The target is a type II toxin-antitoxin system RelE/ParE family toxin from Alphaproteobacteria.

Target sequence: MKTVILSKAASKALAKIPANEAEKIDDKIKQLALDDGSLANNVTRLQGTTAFRLRVGDWRVIYDDDGMTLSITAIGARGSVY

Starting minibinder sequence: HVKLSDAKKMAKELVEKIESEYPVKLIITVEENPPGEFGTNEVKAVLYNDKGDGIQTVSFYSFEDFFANYKGLPELFKKAIEKDEAQQRAAQ

Modelled complex:
């Protein structure tokens, strides 16, 4: 399983999200760290970067994955993060 | 093999170390099989600055992973604190 690190921006964003939605986001991030392939349809590689975007309902999670660590750099509503 | 009690002791020592050195709050939760879809242990650390903003979050999904990364956490938190302080100065 991978270690998950959230940036300041991602941590701040998650704290402002309603608790029930934040739990869903946390669960999907944990599922992503298990790397079981079940989220493939919800993950898109961002063009021109090595970063990825995970879709969780109306939320988007931007992250880097070096094989050992998921670095969550941003969390935001659809249309507010790329 | 890392037990729940070992992980809790390590978390407490880390909190005491970091909070003694910096004007921050470090919250570490150590849970064995927390509620949720996946049956893994979890250690989650959230570092807050003196304004109450979360400035770094780290999650481990096994006690062994927490143990393996433990020695590097003070430097990770130090860098996050320095980055946050620099950002605050730049915003003045």
């Amino acid at each position: 399983m991978k270690t998950v690190i959230l940036s300041k921006a991602a941590s701040k964003a998650l704290a402002k999200i309603p608790a029930n939605e934040a739990e869903k986001i946390d669960d999907k991030i944990k599922q992503l760290a298990l790397d079981d392939g079940s989220l493939a349809n919800n993950v898109t590689r961002l063009q021109g970067t090595t970063a990825f975007r995970l879709r969780v309902g109306d939320w988007r999670v931007i992250y880097d994955d070096d094989g050992m660590t998921l670095s969550i750099t941003a969390i935001g509503a659809r249309g507010s993060v790329y | 093999h890392v037990k729940l009690s070992d992980a809790k002791k390590m978390a407490k020592e880390l909190v005491e170390k970091i909070e003694s050195e910096y004007p921050v709050k470090l919250i570490i939760t150590v849970e064995e099989n927390p509620p949720g879809e996946f049956g893994t242990n979890e250690v989650k650390a959230v570092l807050y600055n003196d304004k109450g903003d979360g400035i770094q979050t780290v999650s481990f999904y096994s006690f062994e992973d927490f143990f393996a990364n433990y020695k590097g956490l003070p430097e990770l938190f130090k860098k996050a604190i320095e980055k946050d302080e620099a950002q605050q100065r730049a915003a003045q």

Every structure and effect on binding described here is a computed estimate, presumably reasonable but not measured.

## Trial 1: G54W

The starting design, the first reference, has no reliable placement on the target, so its contacts are unknown. What does G54W do in one of its loops?

Predicted affinity falls. The placement remains uncertain with tryptophan, so no contact explains the loss.

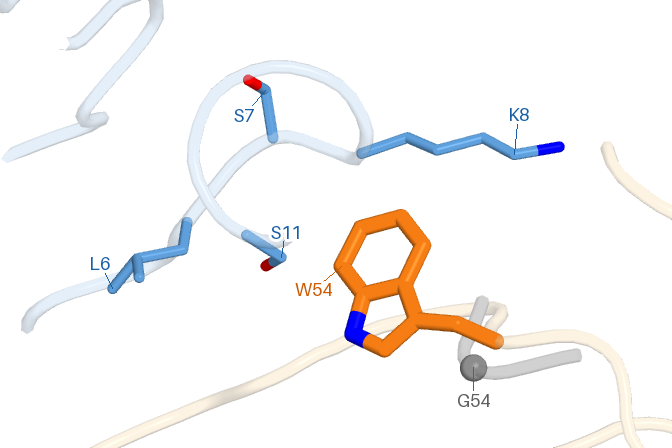
G54W with target L6, S7, K8 and S11, the old binder overlaid on the new pose (old side chain gray, new orange, target residues blue). In every panel, a dashed line is a polar contact in that particular model; a bond that most other predictions lack is treated as absent in the text.

## Trial 2: E42N

Binder E42, on strand 2, has no assignable partner. Does removing its charge with E42N matter?

The substitution is expected to hurt. The binder still lacks a settled position, leaving the cause unclear.

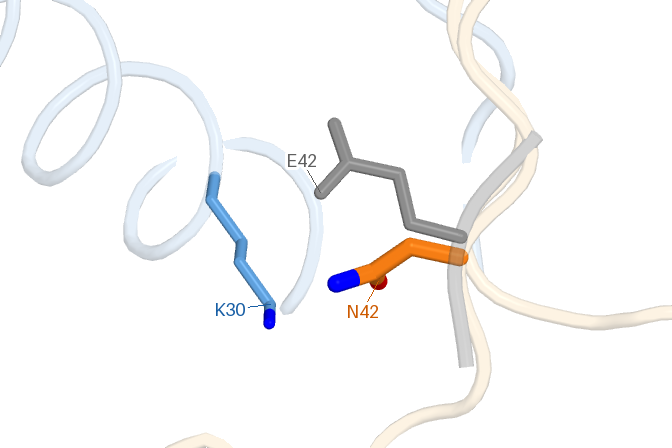
E42N with target K30.

## Trial 3: I55V/T57I/Y61A

Binder I55 and T57 lie on strand 3 and Y61 just beyond it, all with unknown contacts. How does I55V/T57I/Y61A fare?

The predicted effect is negative. No dependable complex emerges, and the three substitutions cannot be judged separately.

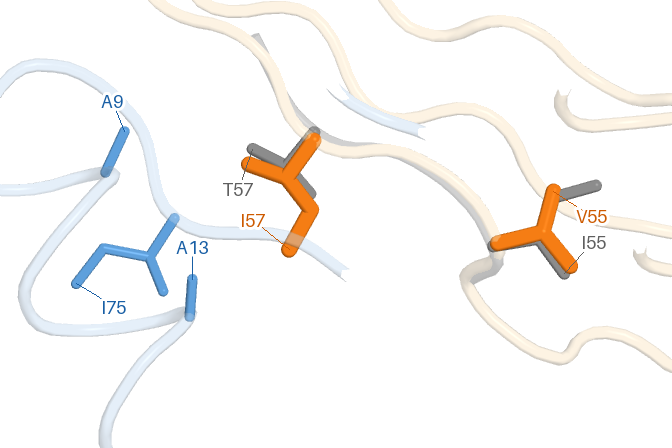
I55V and T57I with target A9, A13 and I75, the old binder overlaid on the new pose.

## Trial 4: Y61F

What if binder Y61, its partners still undefined, loses only its hydroxyl through Y61F?

Predicted affinity is lower. The docking is too uncertain to say what the hydroxyl contributes.

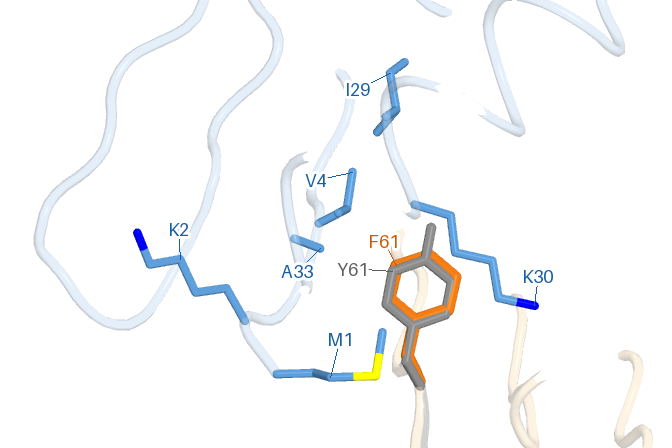
Y61F with target M1, K2, V4, I29, K30 and A33.

## Trial 5: S59I

Binder S59 is a small polar residue on strand 3 with no established contacts. What follows from S59I?

Predicted affinity rises sharply, and this variant becomes the reference. The binder now docks convincingly, with I59 packing against target V4 and sharing a backbone hydrogen bond with it. Isoleucine is hydrophobic and favors strands, so it probably supports both the packing and the pairing of backbones.

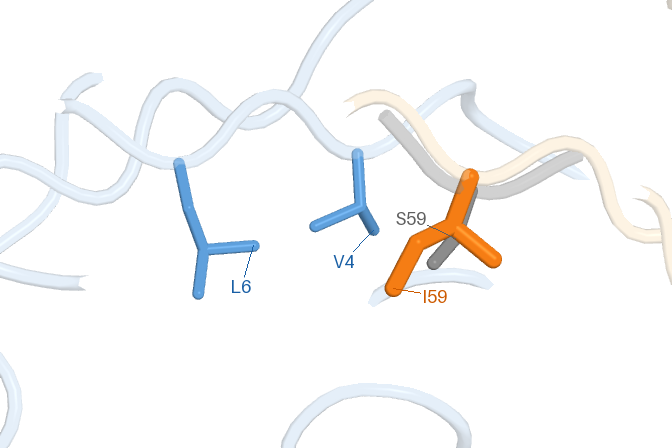
S59I with target V4 and L6.

## Trial 6: I59Y/Y61F/D84W

Binder I59 pairs with target V4, while binder Y61 lies against target M1, V4, K30 and A33. On helix 2, binder D84 forms a salt bridge with target K8. What does I59Y/Y61F/D84W do?

The predicted effect is strongly negative, and the binder loses its defined placement. Crowding at position 59 or removal of the salt bridge could be responsible, but neither is isolated.

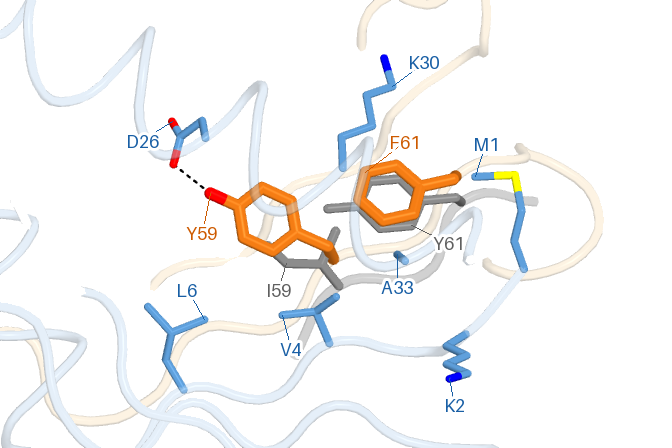
I59Y and Y61F with target M1, K2, V4, L6, D26, K30 and A33.

## Trial 7: T57S

Binder T57 pairs its backbone with target L6, packs against that leucine and hydrogen-bonds to target S11. Does dropping a methyl group with T57S make a difference?

Predicted affinity falls. Serine keeps all these interactions, so the contacts do not account for the decline.

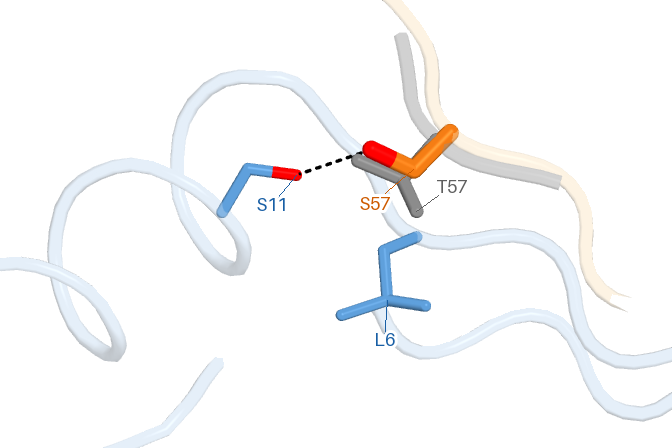
T57S with target L6 and S11.

## Trial 8: E37P

Binder loop residue E37 sits near target D27, which is also negatively charged. How does E37P compare?

It is expected to help greatly and is carried into the reference. P37 rests against target D27 and K30, with a backbone hydrogen bond to the lysine. Relief of repulsion is a likely contributor, and proline may also hold the loop in a suitable shape.

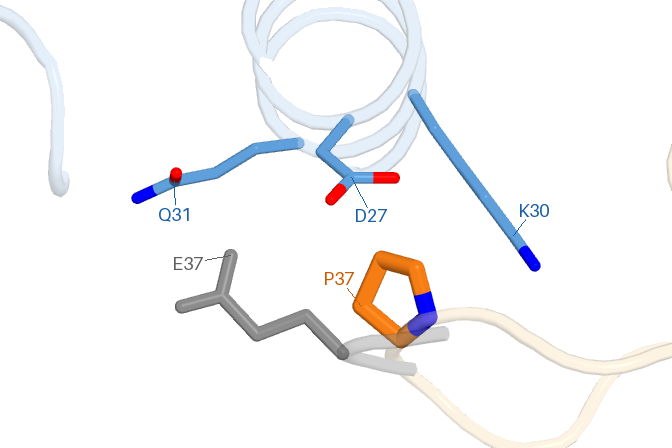
E37P with target D27, K30 and Q31.

## Trial 9: P37R/F38Y/D84Y

Binder P37 touches target D27 and K30, binder F38 covers target K30, Q31 and L34, and binder D84 bridges to target K8. What comes of P37R/F38Y/D84Y?

Predicted affinity is much lower. R37 keeps the backbone hydrogen bond but approaches the positive target K28. Y38 retains its packing and adds a hydrogen bond to target Q31, while Y84 only grazes target K8 and binder L76 leaves target I5. Poorer charge matching plausibly outweighs the added bond.

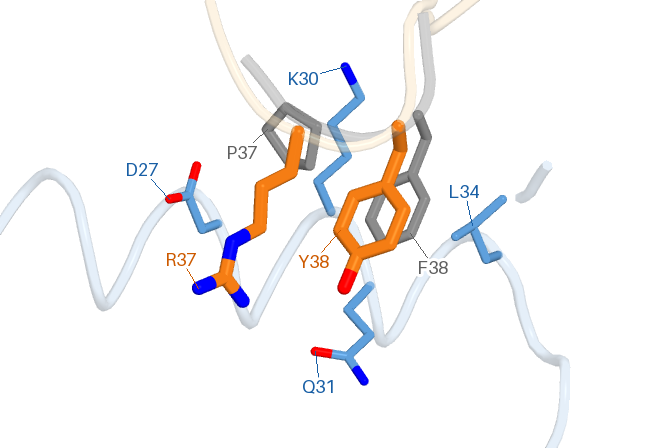
P37R and F38Y with target D27, K30, Q31 and L34.

## Trial 10: P37F/F38I/G54I

Binder P37 and F38 lie along the target helix bearing D27 and K30, while binder G54 hardly reaches target K8. What is the effect of P37F/F38I/G54I?

The combination is expected to hurt. F37 packs only against target D27, I38 keeps its predecessor's partners and makes a backbone hydrogen bond to target K30, and I54 meets target S11. Losing proline's rigidity may matter, though the effects are entangled.

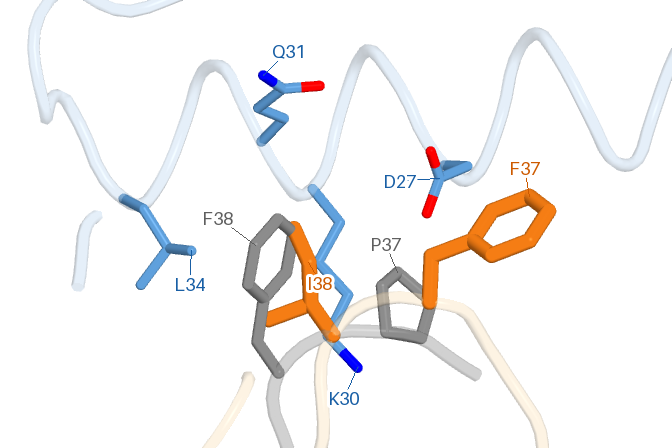
P37F and F38I with target D27, K30, Q31 and L34.

## Trial 11: T40V

Binder loop residue T40 both packs against and hydrogen-bonds to target K30. What happens when T40V swaps its hydroxyl for a methyl?

Predicted affinity falls steeply. V40 contacts target M1 instead. Binder E42 gains a salt bridge to target K30, but binder P37 loses its hydrogen bond there, and binder L76 loses target I5. Since valine and threonine are similar in shape, the hydroxyl probably anchors this loop.

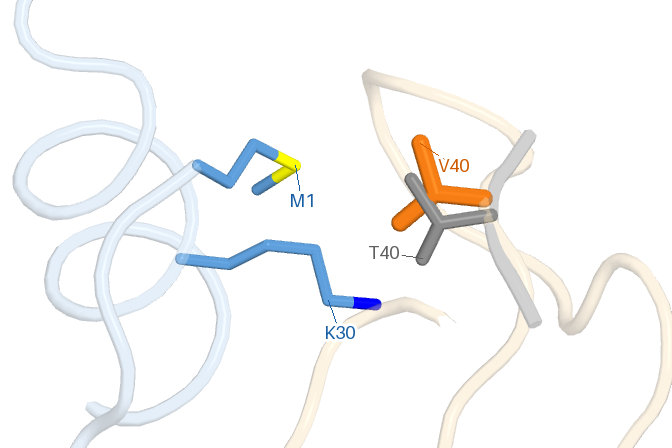
T40V with target M1 and K30.

## Trial 12: T57W

Binder T57 lies against target L6 and hydrogen-bonds to target S11. How does T57W fare?

It is expected to hurt badly. Tryptophan keeps the backbone pairing and touches both target residues, but the bond to S11 disappears. Binder E42 gains a salt bridge to target K30. The large ring may fit poorly beside the paired strands.

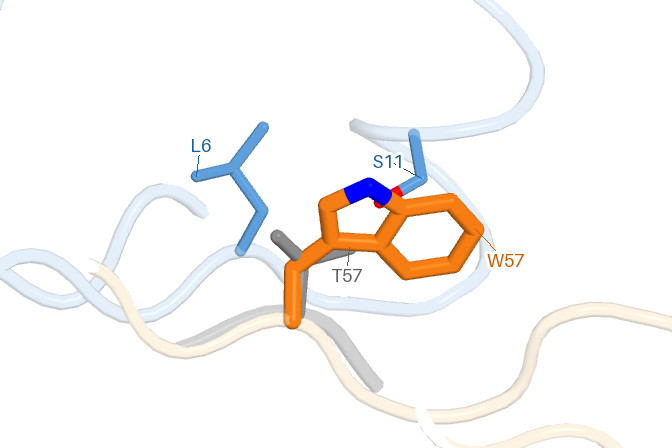
T57W with target L6 and S11.

## Trial 13: T57H/V58F/I59Y

Binder T57, V58 and I59 meet target L6, I5 and V4, respectively. What does placing rings at all three through T57H/V58F/I59Y do?

Predicted affinity is far lower, and the complex becomes uncertain. Together, the rings probably disrupt a pairing suited to compact, branched side chains.

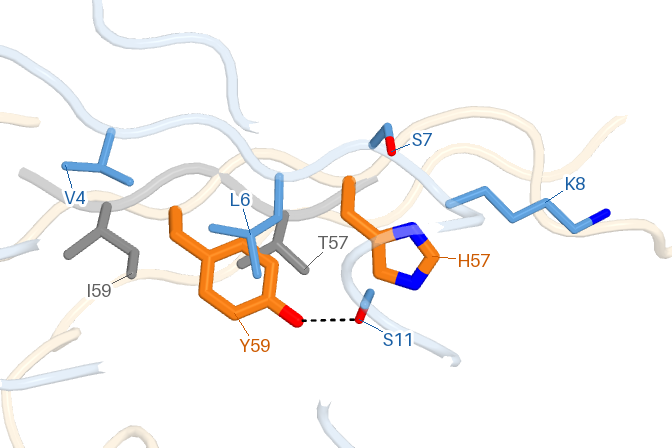
T57H and I59Y with target V4, L6, S7, K8 and S11.

## Trial 14: T57F

What about T57F alone, where the binder's threonine contacts target L6 and S11?

The predicted effect is large and negative. F57 keeps its interactions with target L6 but loses S11, while binder E42 again bridges to target K30. As with tryptophan, aromatic bulk is the likely difficulty.

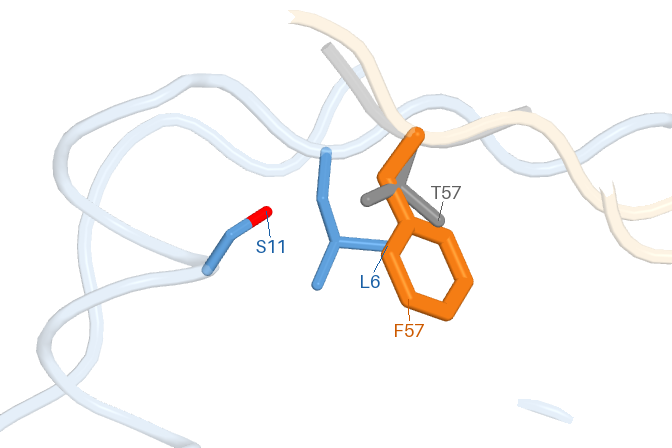
T57F with target L6 and S11.

## Trial 15: I55Q

Binder I55 packs against target K8. What does the polar substitution I55Q bring?

Predicted affinity falls. Glutamine still touches target K8, but binder D84 loses its salt bridge there, and binder Q56 loses its hydrogen bond to target L6. Binder Q56 and I59 gain packing against target S7 and L6, respectively, and binder K79 bridges to target D66. Isoleucine may hold the strand in a more favorable position.

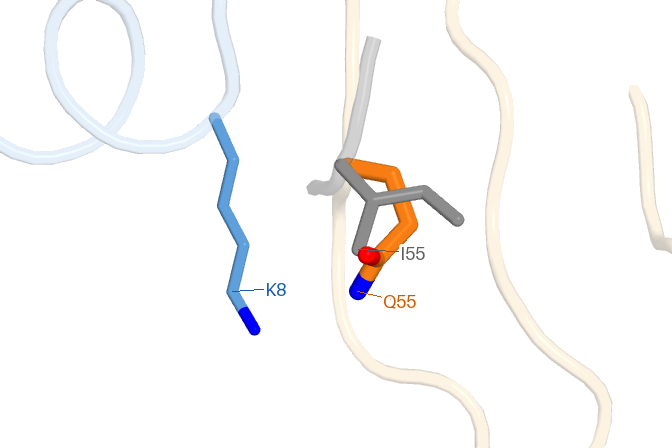
I55Q with target K8.

## Trial 16: Q56L/D65L/Q87E

Binder Q56 hydrogen-bonds to the backbone of target L6. On helix 2, binder D65 and Q87 just brush target M1 and K8, respectively. How does Q56L/D65L/Q87E compare?

Predicted affinity is higher, and all three substitutions enter the reference. L56 packs against target I5 and L65 against target M1, while E87 has no lasting partner and binder Y61 loses target V4. Added hydrophobic contact probably outweighs the losses, although no single substitution can be credited.

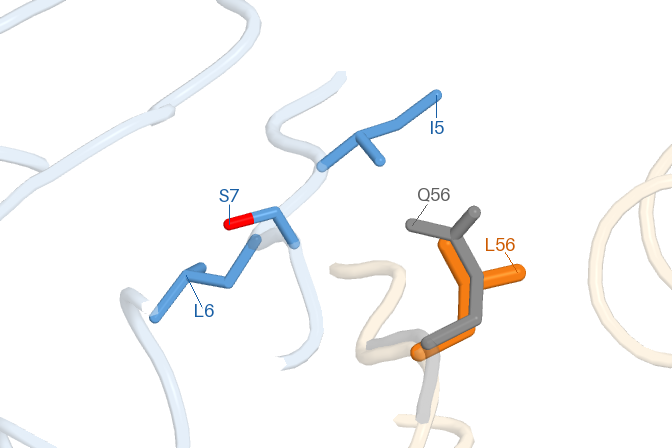
Q56L with target I5, L6 and S7.

## Trial 17: T57I

In this reference, binder T57 still pairs with target L6 and hydrogen-bonds to target S11. What does T57I do?

Predicted affinity is about the same, so threonine stays. Isoleucine preserves the contacts with target L6 and packs against S11, suggesting that the side-chain hydrogen bond is replaceable.

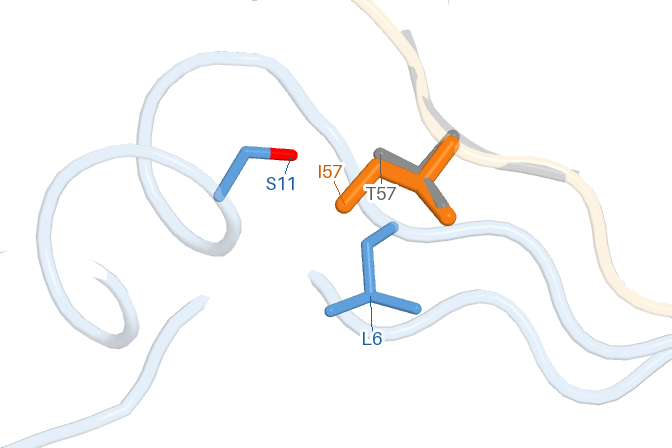
T57I with target L6 and S11.

## Trial 18: T57S

With binder T57 contacting target L6 and S11, how does T57S fare in the present reference?

The predicted effect is roughly neutral, and the reference stands. Serine holds on to target L6 but loses the bond to S11, which again appears dispensable. The contrast with trial 7 suggests that serine's cost depends on the surrounding sequence.

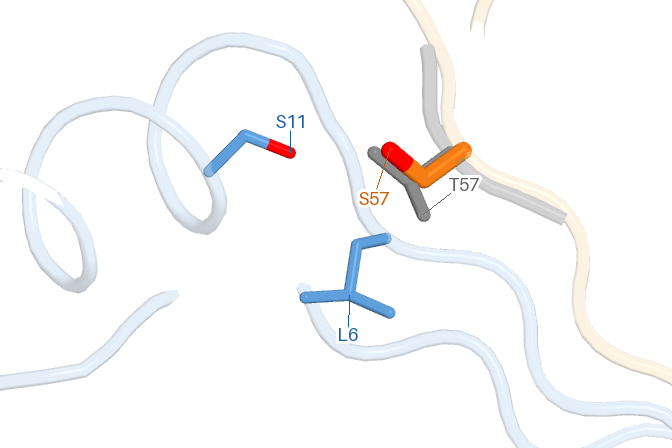
T57S with target L6 and S11.

## Trial 19: G54I

Binder G54 makes only glancing contact with target K8. What does G54I do on its own?

Predicted affinity is essentially unchanged, and glycine is kept. I54 packs against target S11, and binder E87 gains a salt bridge to target K8. Why these additions bring no net benefit is unclear.

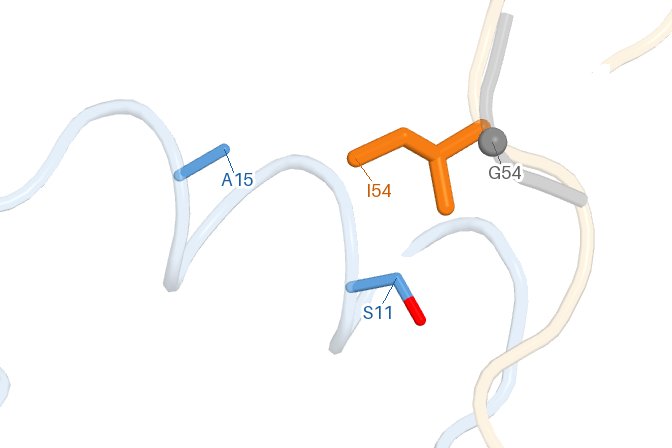
G54I with target S11 and A15.

## What the predictions favor

The best design carries E37P/Q56L/S59I/D65L/Q87E and has much higher predicted affinity than the start.

Its sequence: HVKLSDAKKMAKELVEKIESEYPVKLIITVEENPPGPFGTNEVKAVLYNDKGDGILTVIFYSFELFFANYKGLPELFKKAIEKDEAEQRAAQ

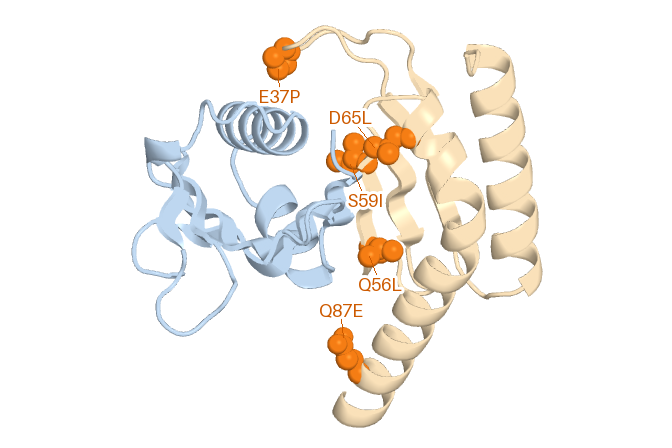
The final complex, with the target pale blue, the binder pale orange and side chains differing from the start as orange spheres.

The predictions favor a binder strand whose positions 57 and 59 pair with the backbone of target L6 and V4. Isoleucine suits position 59, while position 57 takes threonine or, in the best design, isoleucine or serine. Hydrophobic side chains surround this pairing: binder L56, V58 and L76 against target I5, binder F60 against target T3, and binder Y61 and L65 against target M1. Target K8 is best met by packing from binder I55 and the negative charge of binder D84.

Along the target helix from D27 to L34, the favored binder loop has proline at 37, phenylalanine at 38 and a threonine at 40 whose hydroxyl reaches target K30. The predictions argue against aromatic residues at binder position 57, valine at 40, glutamine at 55 and glutamate at 37. Arginine at 37 and tyrosine at 59 also look unfavorable, though they appear only alongside other substitutions.